# A nanobody at the surface of a protein kinase

The starting design is a nanobody that lays all three of its CDR loops against part of a non-specific serine/threonine protein kinase from Eupercaria fishes.

Target sequence: MAVFKPENVEDFYEIGEVLGSGHFAQVRKVRERATGTYWAGKFLKIRKNTCSRLGLDRSRLEEEVDILHAIQHPNIITLKDVFESRAEVVLVLEL

Starting nanobody: QVQLQESGGGLVQPGGSLRLSCAASGSIFRILGMGWYRQTPGNQRELVATIYDDGDTNYADSLKGRFTISRENAENTVYLQMNSLKPEDTAIYYCKYIILTSSLNIVAYWGQGTQVTVSS

This is the structural model for those sequences.
């Protein structure tokens, strides 16, 4: 089971340029402060309850994260970290 | 669907040079990064070099100075210039592209691999 970290992603990653934007998501280039390694940060708006239409379903996102975390395969991108704040989840992904 | 085609591998004497290339074709929204990895039997693929959309590069520490990654922006092609080749560089070399889809999914694509053999 993957762990959604409550820490502030900016404490661990320097947030850089926008690589793409959508309605509930933005992808940015991020640099890991400890190593200088570049990753992709996928910033996702999540809804507070299952009845809301504002944002993504958190429980379905959790299932996707669990699948990515469990799979170690060359053709599947690496999920490095997952951060969660009030209404936002950040996936740190292979770049 | 994206397809990758490597070329440029082969047999070379120690001290020689090779230039690998990898062209991407298919429906591509945005390339975020391109790289080269290598693999010997019984081992995991190891990073050789990566070049990002903004031109930043990253090299495996042990290979810096002998290998140079570059890209051709207009043709979705990445290159690896390998100089001063040694027998321990013998491996299958794979190119890898990291692609952003229009739905903002990040997907990795791998080439089929090209054999580089440095014979003494």
């Amino acid at each position: 089971m993957a762990v959604f970290k409550p820490e502030n992603v900016e404490d661990f990653y320097e947030i850089g340029e926008v690589l793409g934007s959508g309605h509930f998501a933005q992808v940015r280039k991020v640099r890991e402060r400890a190593t200088g390694t570049y990753w992709a940060g996928k910033f996702l708006k999540i809804r507070k309850n299952t009845c809301s239409r504002l944002g993504l379903d958190r429980s379905r996102l959790e299932e996707e994260v669990d699948i990515l975390h469990a799979i170690q395969h060359p053709n599947i991108i690496t999920l490095k970290d997952v951060f969660e704040s009030r209404a936002e989840v950040v996936l740190v992904l292979e770049l | 669907q994206v397809q990758l085609q490597e070329s440029g591998g082969g047999l070379v004497q120690p001290g020689g040079s090779l230039r690998l290339s990898c062209a991407a074709s298919g429906s591509i929204f945005r390339i975020l990064g391109m790289g080269w990895y290598r693999q010997t039997p019984g081992n995991q693929r190891e990073l050789v070099a990566t070049i990002y959309d903004d031109g930043d590069t990253n090299y495996a520490d042990s290979l810096k100075g002998r290998f140079t990654i570059s890209r051709e922006n207009a043709e979705n092609t990445v290159y690896l210039q390998m100089n001063s080749l040694k027998p321990e560089d013998t491996a299958i070399y794979y190119c890898k592209y990291i692609i952003l889809t229009s739905s903002l999914n990040i997907v990795a694509y791998w080439g089929q691999g090209t054999q580089v053999t440095v014979s003494s």

Residues are numbered sequentially along each chain, not by an antibody scheme. All structures and outcomes here are computed predictions of the interface, not measurements.

CDR1 rests on the target's Leu19 and Leu95, while CDR2 meets its Glu17, Lys29 and Tyr38. CDR3 stretches from the target's Gly20 and Ser21 to its Ile77, Leu93 and Glu94, and the nanobody's framework residue Trp110 lies on target Pro74. Each mutant is compared with the parent sequence, meaning the best design so far.

## CDR3 across the target's strands

Is Leu104→Arg favourable for binding? The leucine packs against the target's Gly20, Ser21 and Ala25. The prediction is strongly unfavourable, so leucine stays. Arginine hydrogen-bonds to the backbone of Ser21 but loses the packing on the other two. A compact nonpolar side chain probably suits this patch better than a positive charge near target Lys42.

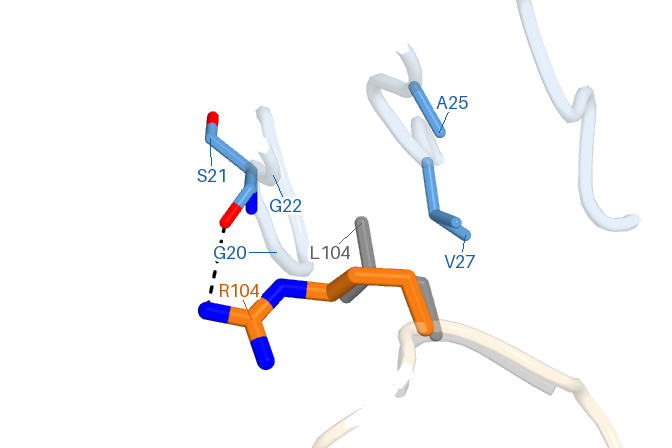
Leu104→Arg beside target Gly20, Ser21 and Ala25, with the old side chain gray, the new one orange and target residues blue. Only one of the repeated predictions is pictured each time, with dashes for its possible hydrogen bonds; only those that persist from model to model count as bonds in the text.

What is the expected effect of Ile106→Leu, where isoleucine sits on the target's Ile77 and Leu93? It is expected to enhance binding and joins the parent sequence. Leucine keeps both partners, while the nanobody's Ile98 loses contact with target Glu94. The contacts do not explain the gain, though leucine's different branching may fit better.

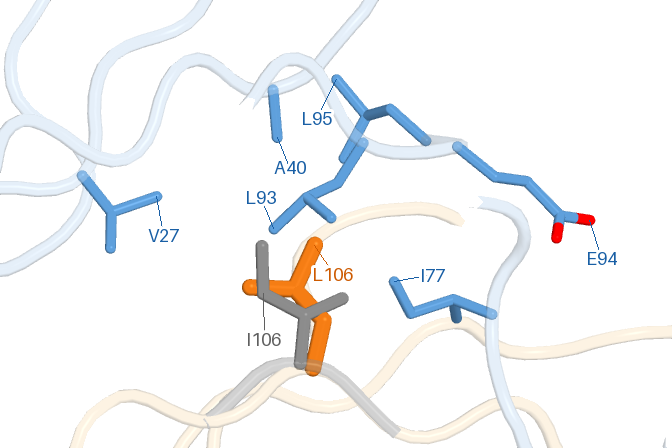
Ile106→Leu with target Val27, Ala40, Ile77 and Leu93.

## Polar links and nonpolar contacts

Should Arg30→Tyr + Lys96→Tyr go into affinity maturation? Arg30 packs on target Leu19 and hydrogen-bonds to its backbone, and Lys96 forms a salt bridge with target Glu94. No, the pair is predicted to undermine binding badly. The mutant has no reliable docked position, so its contacts are unknown. Losing the salt bridge could matter, but neither substitution can be blamed alone.

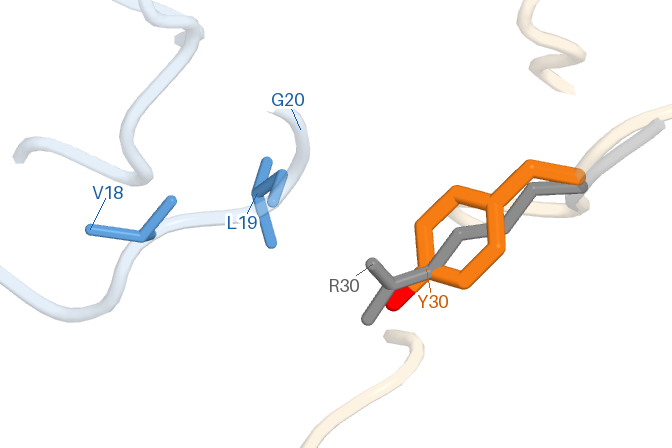
Arg30→Tyr near target Val18, Leu19 and Gly20, with the mutant laid onto the parent's pose.

Does Tyr52→Ala + Val107→Ile compromise recognition? Tyr52 lies against the target's Lys29, Tyr38 and Leu95, whereas Val107 only grazes its Asn75 and Ile77. Yes, predicted recognition suffers. Alanine merely brushes Lys29, and isoleucine stays as peripheral as valine. The missing ring is the likelier cause, although the substitutions are not separated.

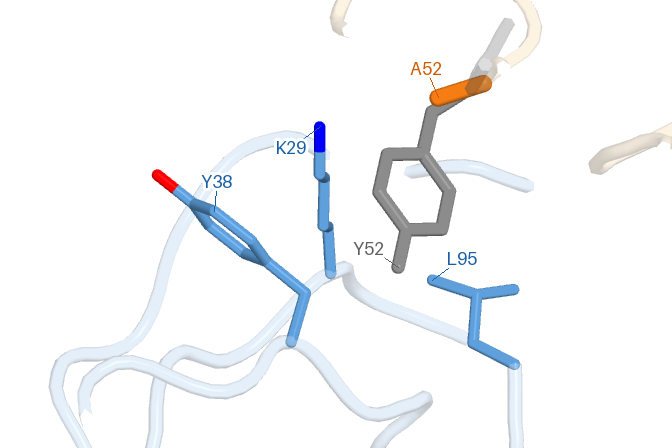
Tyr52→Ala with target Lys29, Tyr38 and Leu95.

What does Leu106→His mean for target engagement, given leucine's seat on target Ile77 and Leu93? Engagement is predicted to be much weaker. Histidine keeps those contacts and reaches target Ala40, but the nanobody's Asn105 and Ala108 lose hydrogen bonds to target Lys42 and Asn75, respectively. A polar ring probably sits poorly in this hydrophobic site and disturbs the loop.

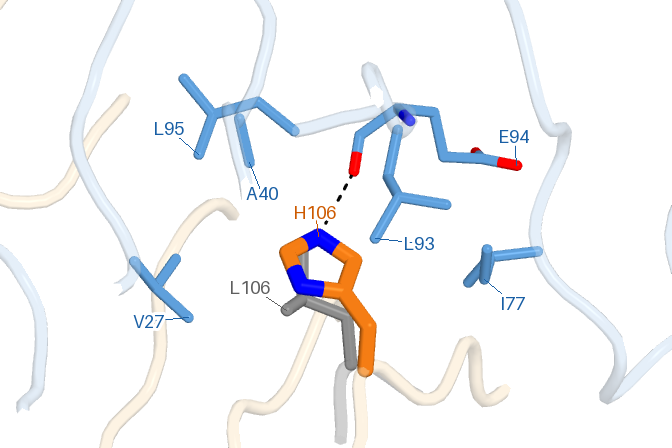
Leu106→His among target Ala40, Ile77 and Leu93.

Is Leu32→Phe + Asp54→Glu favourable? Leu32 packs on the target's Leu19 and Leu95, and Asp54 pairs with its Lys29 while lying close to its like-charged Glu17. The pair is predicted to be highly unfavourable, and the model cannot place the mutant with confidence. Both side chains grow, so crowding is possible, but no contacts are available to support that.

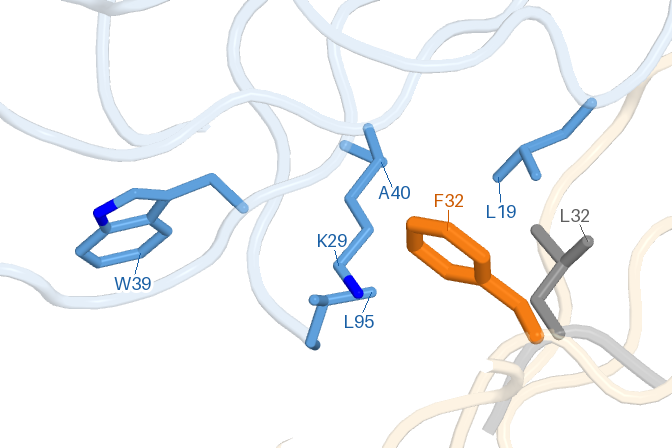
Leu32→Phe with target Leu19, Ala40 and Leu95.

How is Asp56→Trp expected to affect binding? The aspartate makes a salt bridge with target Lys29 and a hydrogen bond with target Tyr38. It is expected to diminish binding sharply. Tryptophan packs on Tyr38 but makes neither polar link, and the nanobody's Tyr52 comes off Lys29. Although its Asp53 now pairs with that lysine, this apparently cannot replace a well-placed carboxylate at 56.

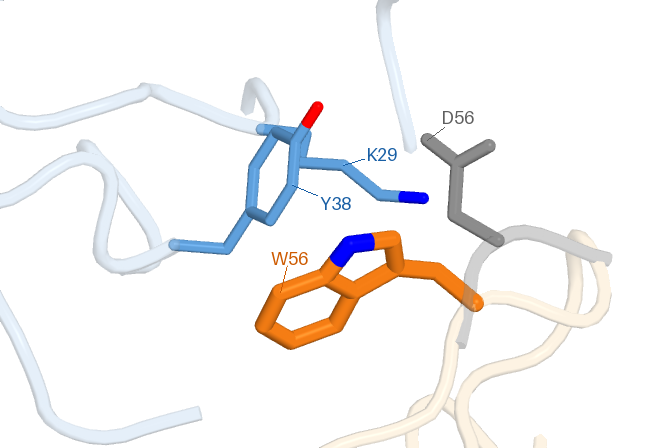
Asp56→Trp beside target Lys29 and Tyr38.

## The edges at Leu19 and Asn75

Is Leu100→Gln worth taking forward? The leucine makes only glancing contact with the target's Leu19, Gly20 and Val27. No, it seems to undermine predicted binding. Glutamine packs on Leu19 and hydrogen-bonds to its backbone, while the nanobody's Arg30 gives up those same contacts and turns to target Glu17. The new bond may simply displace a useful one.

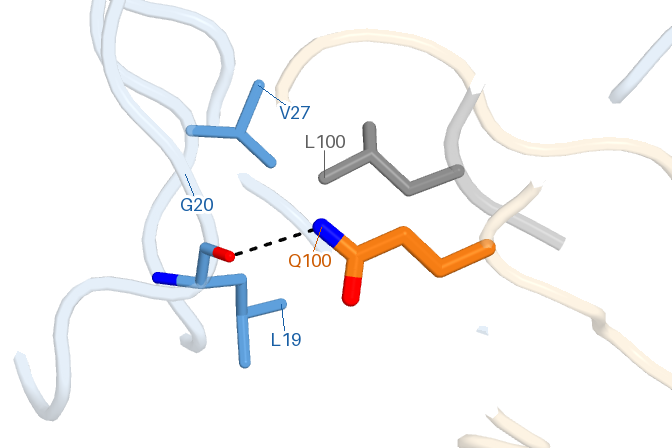
Leu100→Gln with target Leu19, Gly20 and Val27.

Does Val107→His + Ala108→Ile compromise recognition? Val107 is marginal to the interface, and Ala108 touches target Asn75 and hydrogen-bonds to it through its backbone. No, predicted recognition improves, and both enter the parent sequence. Histidine only skims target Ile77, but isoleucine trades the backbone bonds for packing on target Asn75, Ile76 and Ile77. The nanobody's Trp110 gains a hydrogen bond to Asn75 and its Ile98 packs more widely, though its Leu106 leaves target Leu93. Fuller coverage of this target loop plausibly helps, but the credit belongs to the pair.

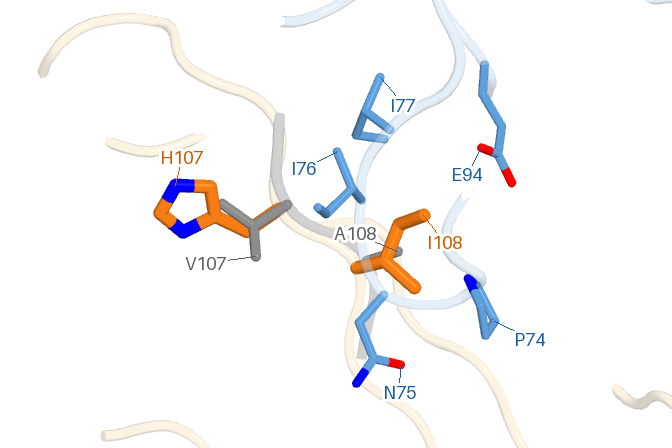
Val107→His + Ala108→Ile near target Asn75, Ile76 and Ile77.

What follows for engagement from Arg30→Gly + Ile31→Thr? Arg30 holds target Leu19, while Ile31 has no lasting target contact. The model points to weaker engagement. Neither new residue keeps in touch with the target. Loss of arginine's hydrogen bond and packing is a likely reason, though either substitution could also loosen CDR1.

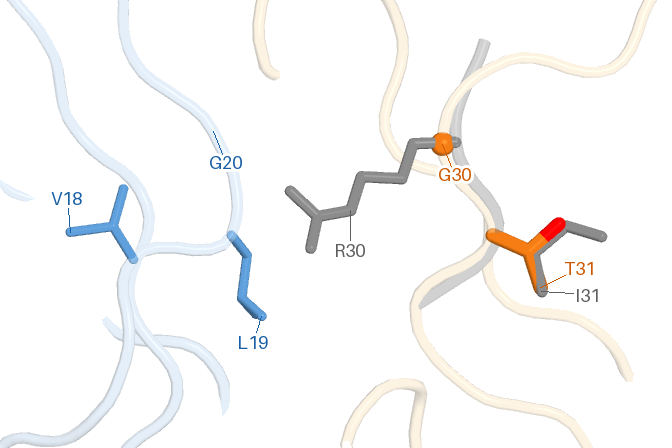
Arg30→Gly + Ile31→Thr near target Val18, Leu19 and Gly20.

Is Arg30→Tyr + Leu100→Phe favourable? Both original residues border target Leu19, arginine bonding to it and leucine just brushing it. The prediction is very unfavourable, with no trustworthy arrangement of the complex. Two rings might crowd this edge. As in the earlier Tyr30 mutant, the accompanying substitution prevents a verdict on tyrosine alone.

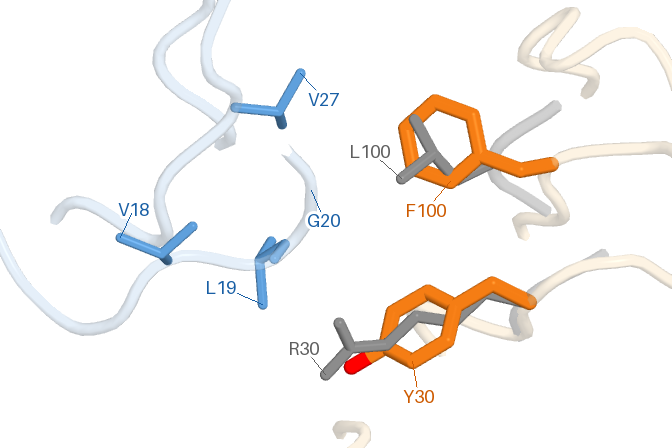
Arg30→Tyr + Leu100→Phe near target Leu19, Gly20 and Val27, with the mutant laid onto the parent's pose.

## Around Glu17, Leu19 and Leu95

What effect is expected from Gly33→Ser + Asp53→Ser? Gly33 makes no steady contact, and Asp53 sits near the target's negatively charged Glu17. The pair is expected to enhance binding and is carried forward. Ser53 hydrogen-bonds to Glu17, while Ser33 lightly touches target Leu95. Exchanging repulsion for a hydrogen bond is the most plausible explanation, though Ser33 may contribute.

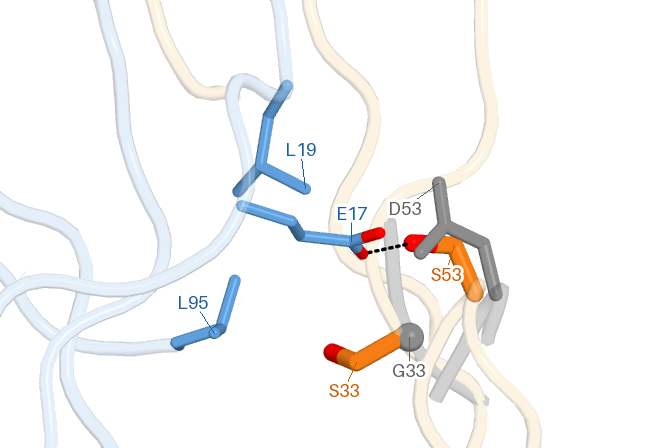
Gly33→Ser + Asp53→Ser with target Glu17, Leu19 and Leu95.

Should Leu32→Tyr, at the contact with target Leu19 and Leu95, go into affinity maturation? No, it is predicted to undermine binding severely. Tyrosine adds packing on target Lys29, Trp39 and Ala40, plus a hydrogen bond to the Trp39 backbone. However, the nanobody's Tyr52 loses target Leu95, and its Lys96 loses the salt bridge to target Glu94. The ring seems too large to fit without shifting the interface.

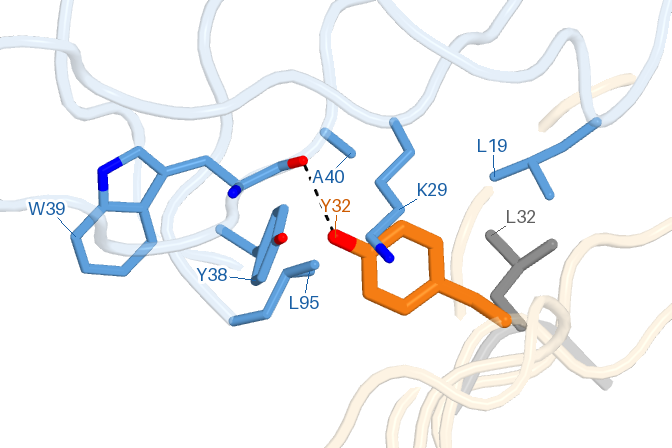
Leu32→Tyr among target Leu19, Lys29, Trp39, Ala40 and Leu95.

Does Leu100→Ile compromise recognition, where leucine skims target Leu19, Gly20 and Val27? No, predicted recognition is essentially unaffected, and the parent sequence keeps leucine. Isoleucine and the nanobody's Leu104 both now pack on Val27, without evident benefit. This position appears to tolerate a nonpolar residue of similar size.

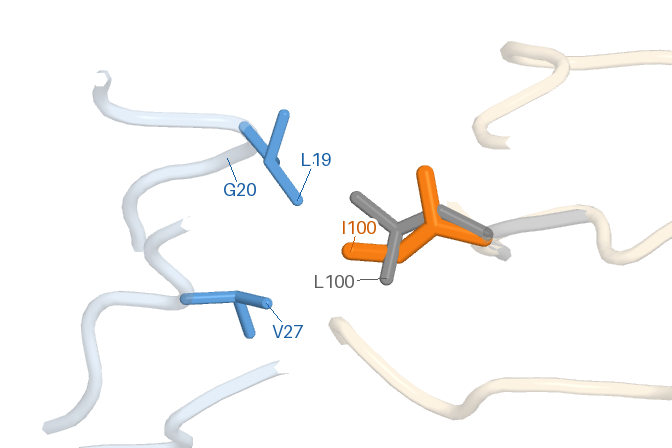
Leu100→Ile beside target Leu19, Gly20 and Val27.

What would Tyr52→Arg do to engagement? The tyrosine spans the target's Lys29, Tyr38 and Leu95. Modelled engagement is weaker. Arginine still packs on Tyr38 and Leu95 but brings a positive charge close to Lys29, and the nanobody's Ser53 loses its bond to target Glu17. Repulsion probably unsettles CDR2.

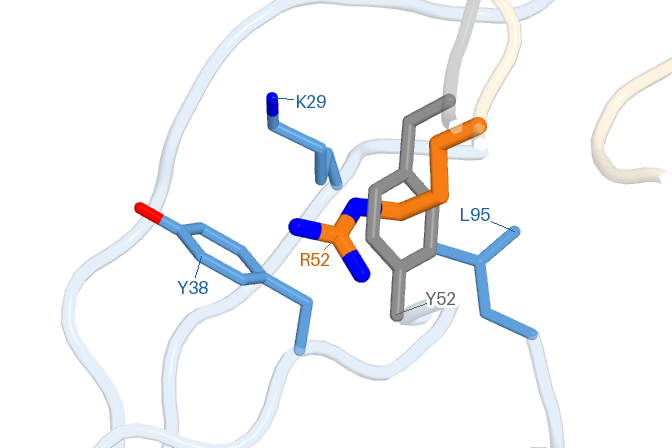
Tyr52→Arg with target Lys29, Tyr38 and Leu95.

Is Leu32→Phe + Tyr52→His favourable? Both original residues rest on target Leu95, with leucine also on target Leu19 and tyrosine on target Lys29 and Tyr38. The pair is predicted to be markedly unfavourable. Phenylalanine additionally reaches target Ala40, histidine misses Tyr38, and the nanobody's Ser53 loses its hydrogen bond to target Glu17. Crowding at 32 would fit the other aromatic mutants there, but the smaller ring at 52 may also cost.

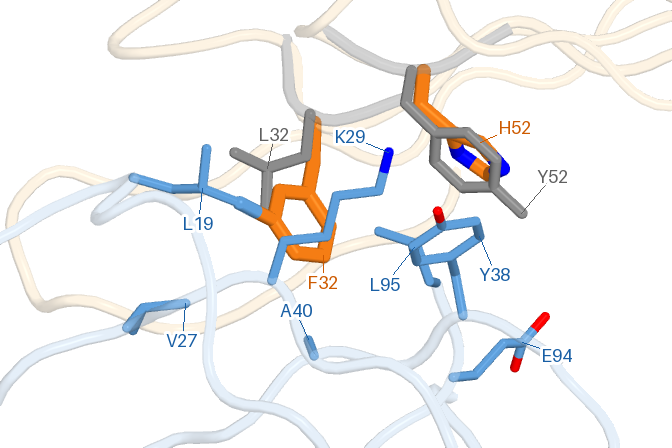
Leu32→Phe + Tyr52→His with target Leu19, Lys29, Tyr38, Ala40 and Leu95.

## CDR3 beside Ile77

What is the expected effect of Leu106→Ile + Ile108→Ala, which restores two starting residues? Leu106 packs on target Ile77 and Leu93, and Ile108 on target Asn75, Ile76 and Ile77. The pair is expected to diminish binding, so the parent sequence stands. Ile106 keeps both partners, but Ala108 makes only faint contacts, and the nanobody's Ile98 comes off Ile77. This fits the earlier preference for Leu106 and suggests, without isolating it, a benefit from bulk at 108.

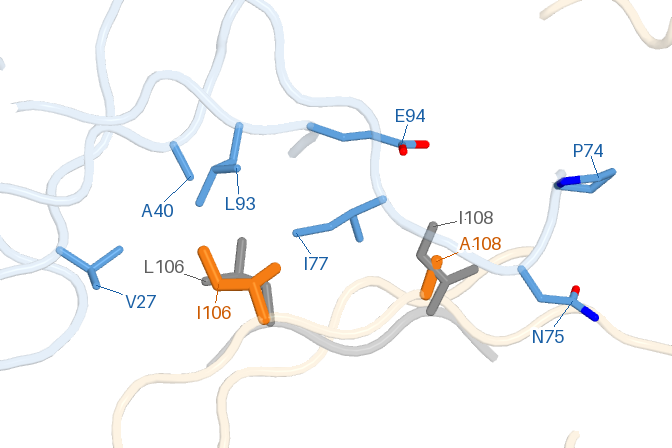
Leu106→Ile + Ile108→Ala with target Pro74, Asn75, Ile77 and Leu93.

## The whole interface

The best design carries Gly33→Ser + Asp53→Ser + Ile106→Leu + Val107→His + Ala108→Ile. Its interface is modelled with confidence, and its predicted binding is far better than that of the start.

Final nanobody: QVQLQESGGGLVQPGGSLRLSCAASGSIFRILSMGWYRQTPGNQRELVATIYSDGDTNYADSLKGRFTISRENAENTVYLQMNSLKPEDTAIYYCKYIILTSSLNLHIYWGQGTQVTVSS

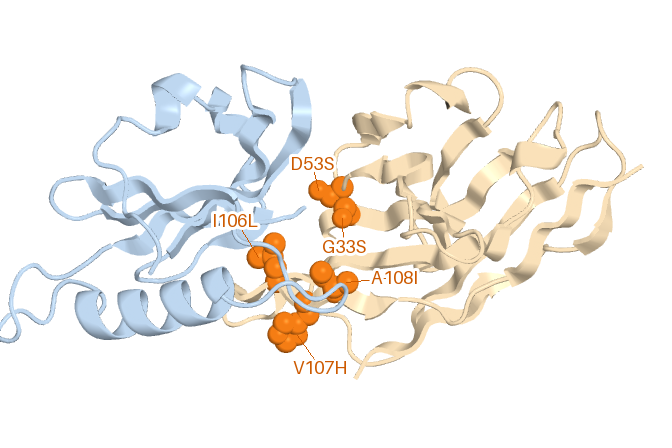
The final complex, with the target pale blue, the nanobody pale orange and side chains that differ from the start as orange spheres.

Against this target, the predictions favor a closely fitted aliphatic core. On the nanobody, that means Leu32 on target Leu19 and Leu95, Leu104 on target Gly20, Ser21 and Ala25, and Leu106 with Ile98 and probably Ile108 around target Ile77. Leucine or isoleucine serves at 100.

Around that core, they favor the nanobody's Tyr52 across target Lys29, Tyr38 and Leu95, with Asp56 paired to Lys29. A small neutral hydrogen-bond donor at 53 appears to suit target Glu17. The nanobody's Arg30, Asp54 and Lys96 also look worth keeping for their links to target Leu19, Lys29 and Glu94, respectively, although each is changed only in paired substitutions.

The predictions disfavor aromatic bulk at nanobody positions 32 and 56, arginine at 52 or 104, glutamine at 100 and histidine at 106. Extra contacts offer little when they come at the cost of the existing packing and polar links.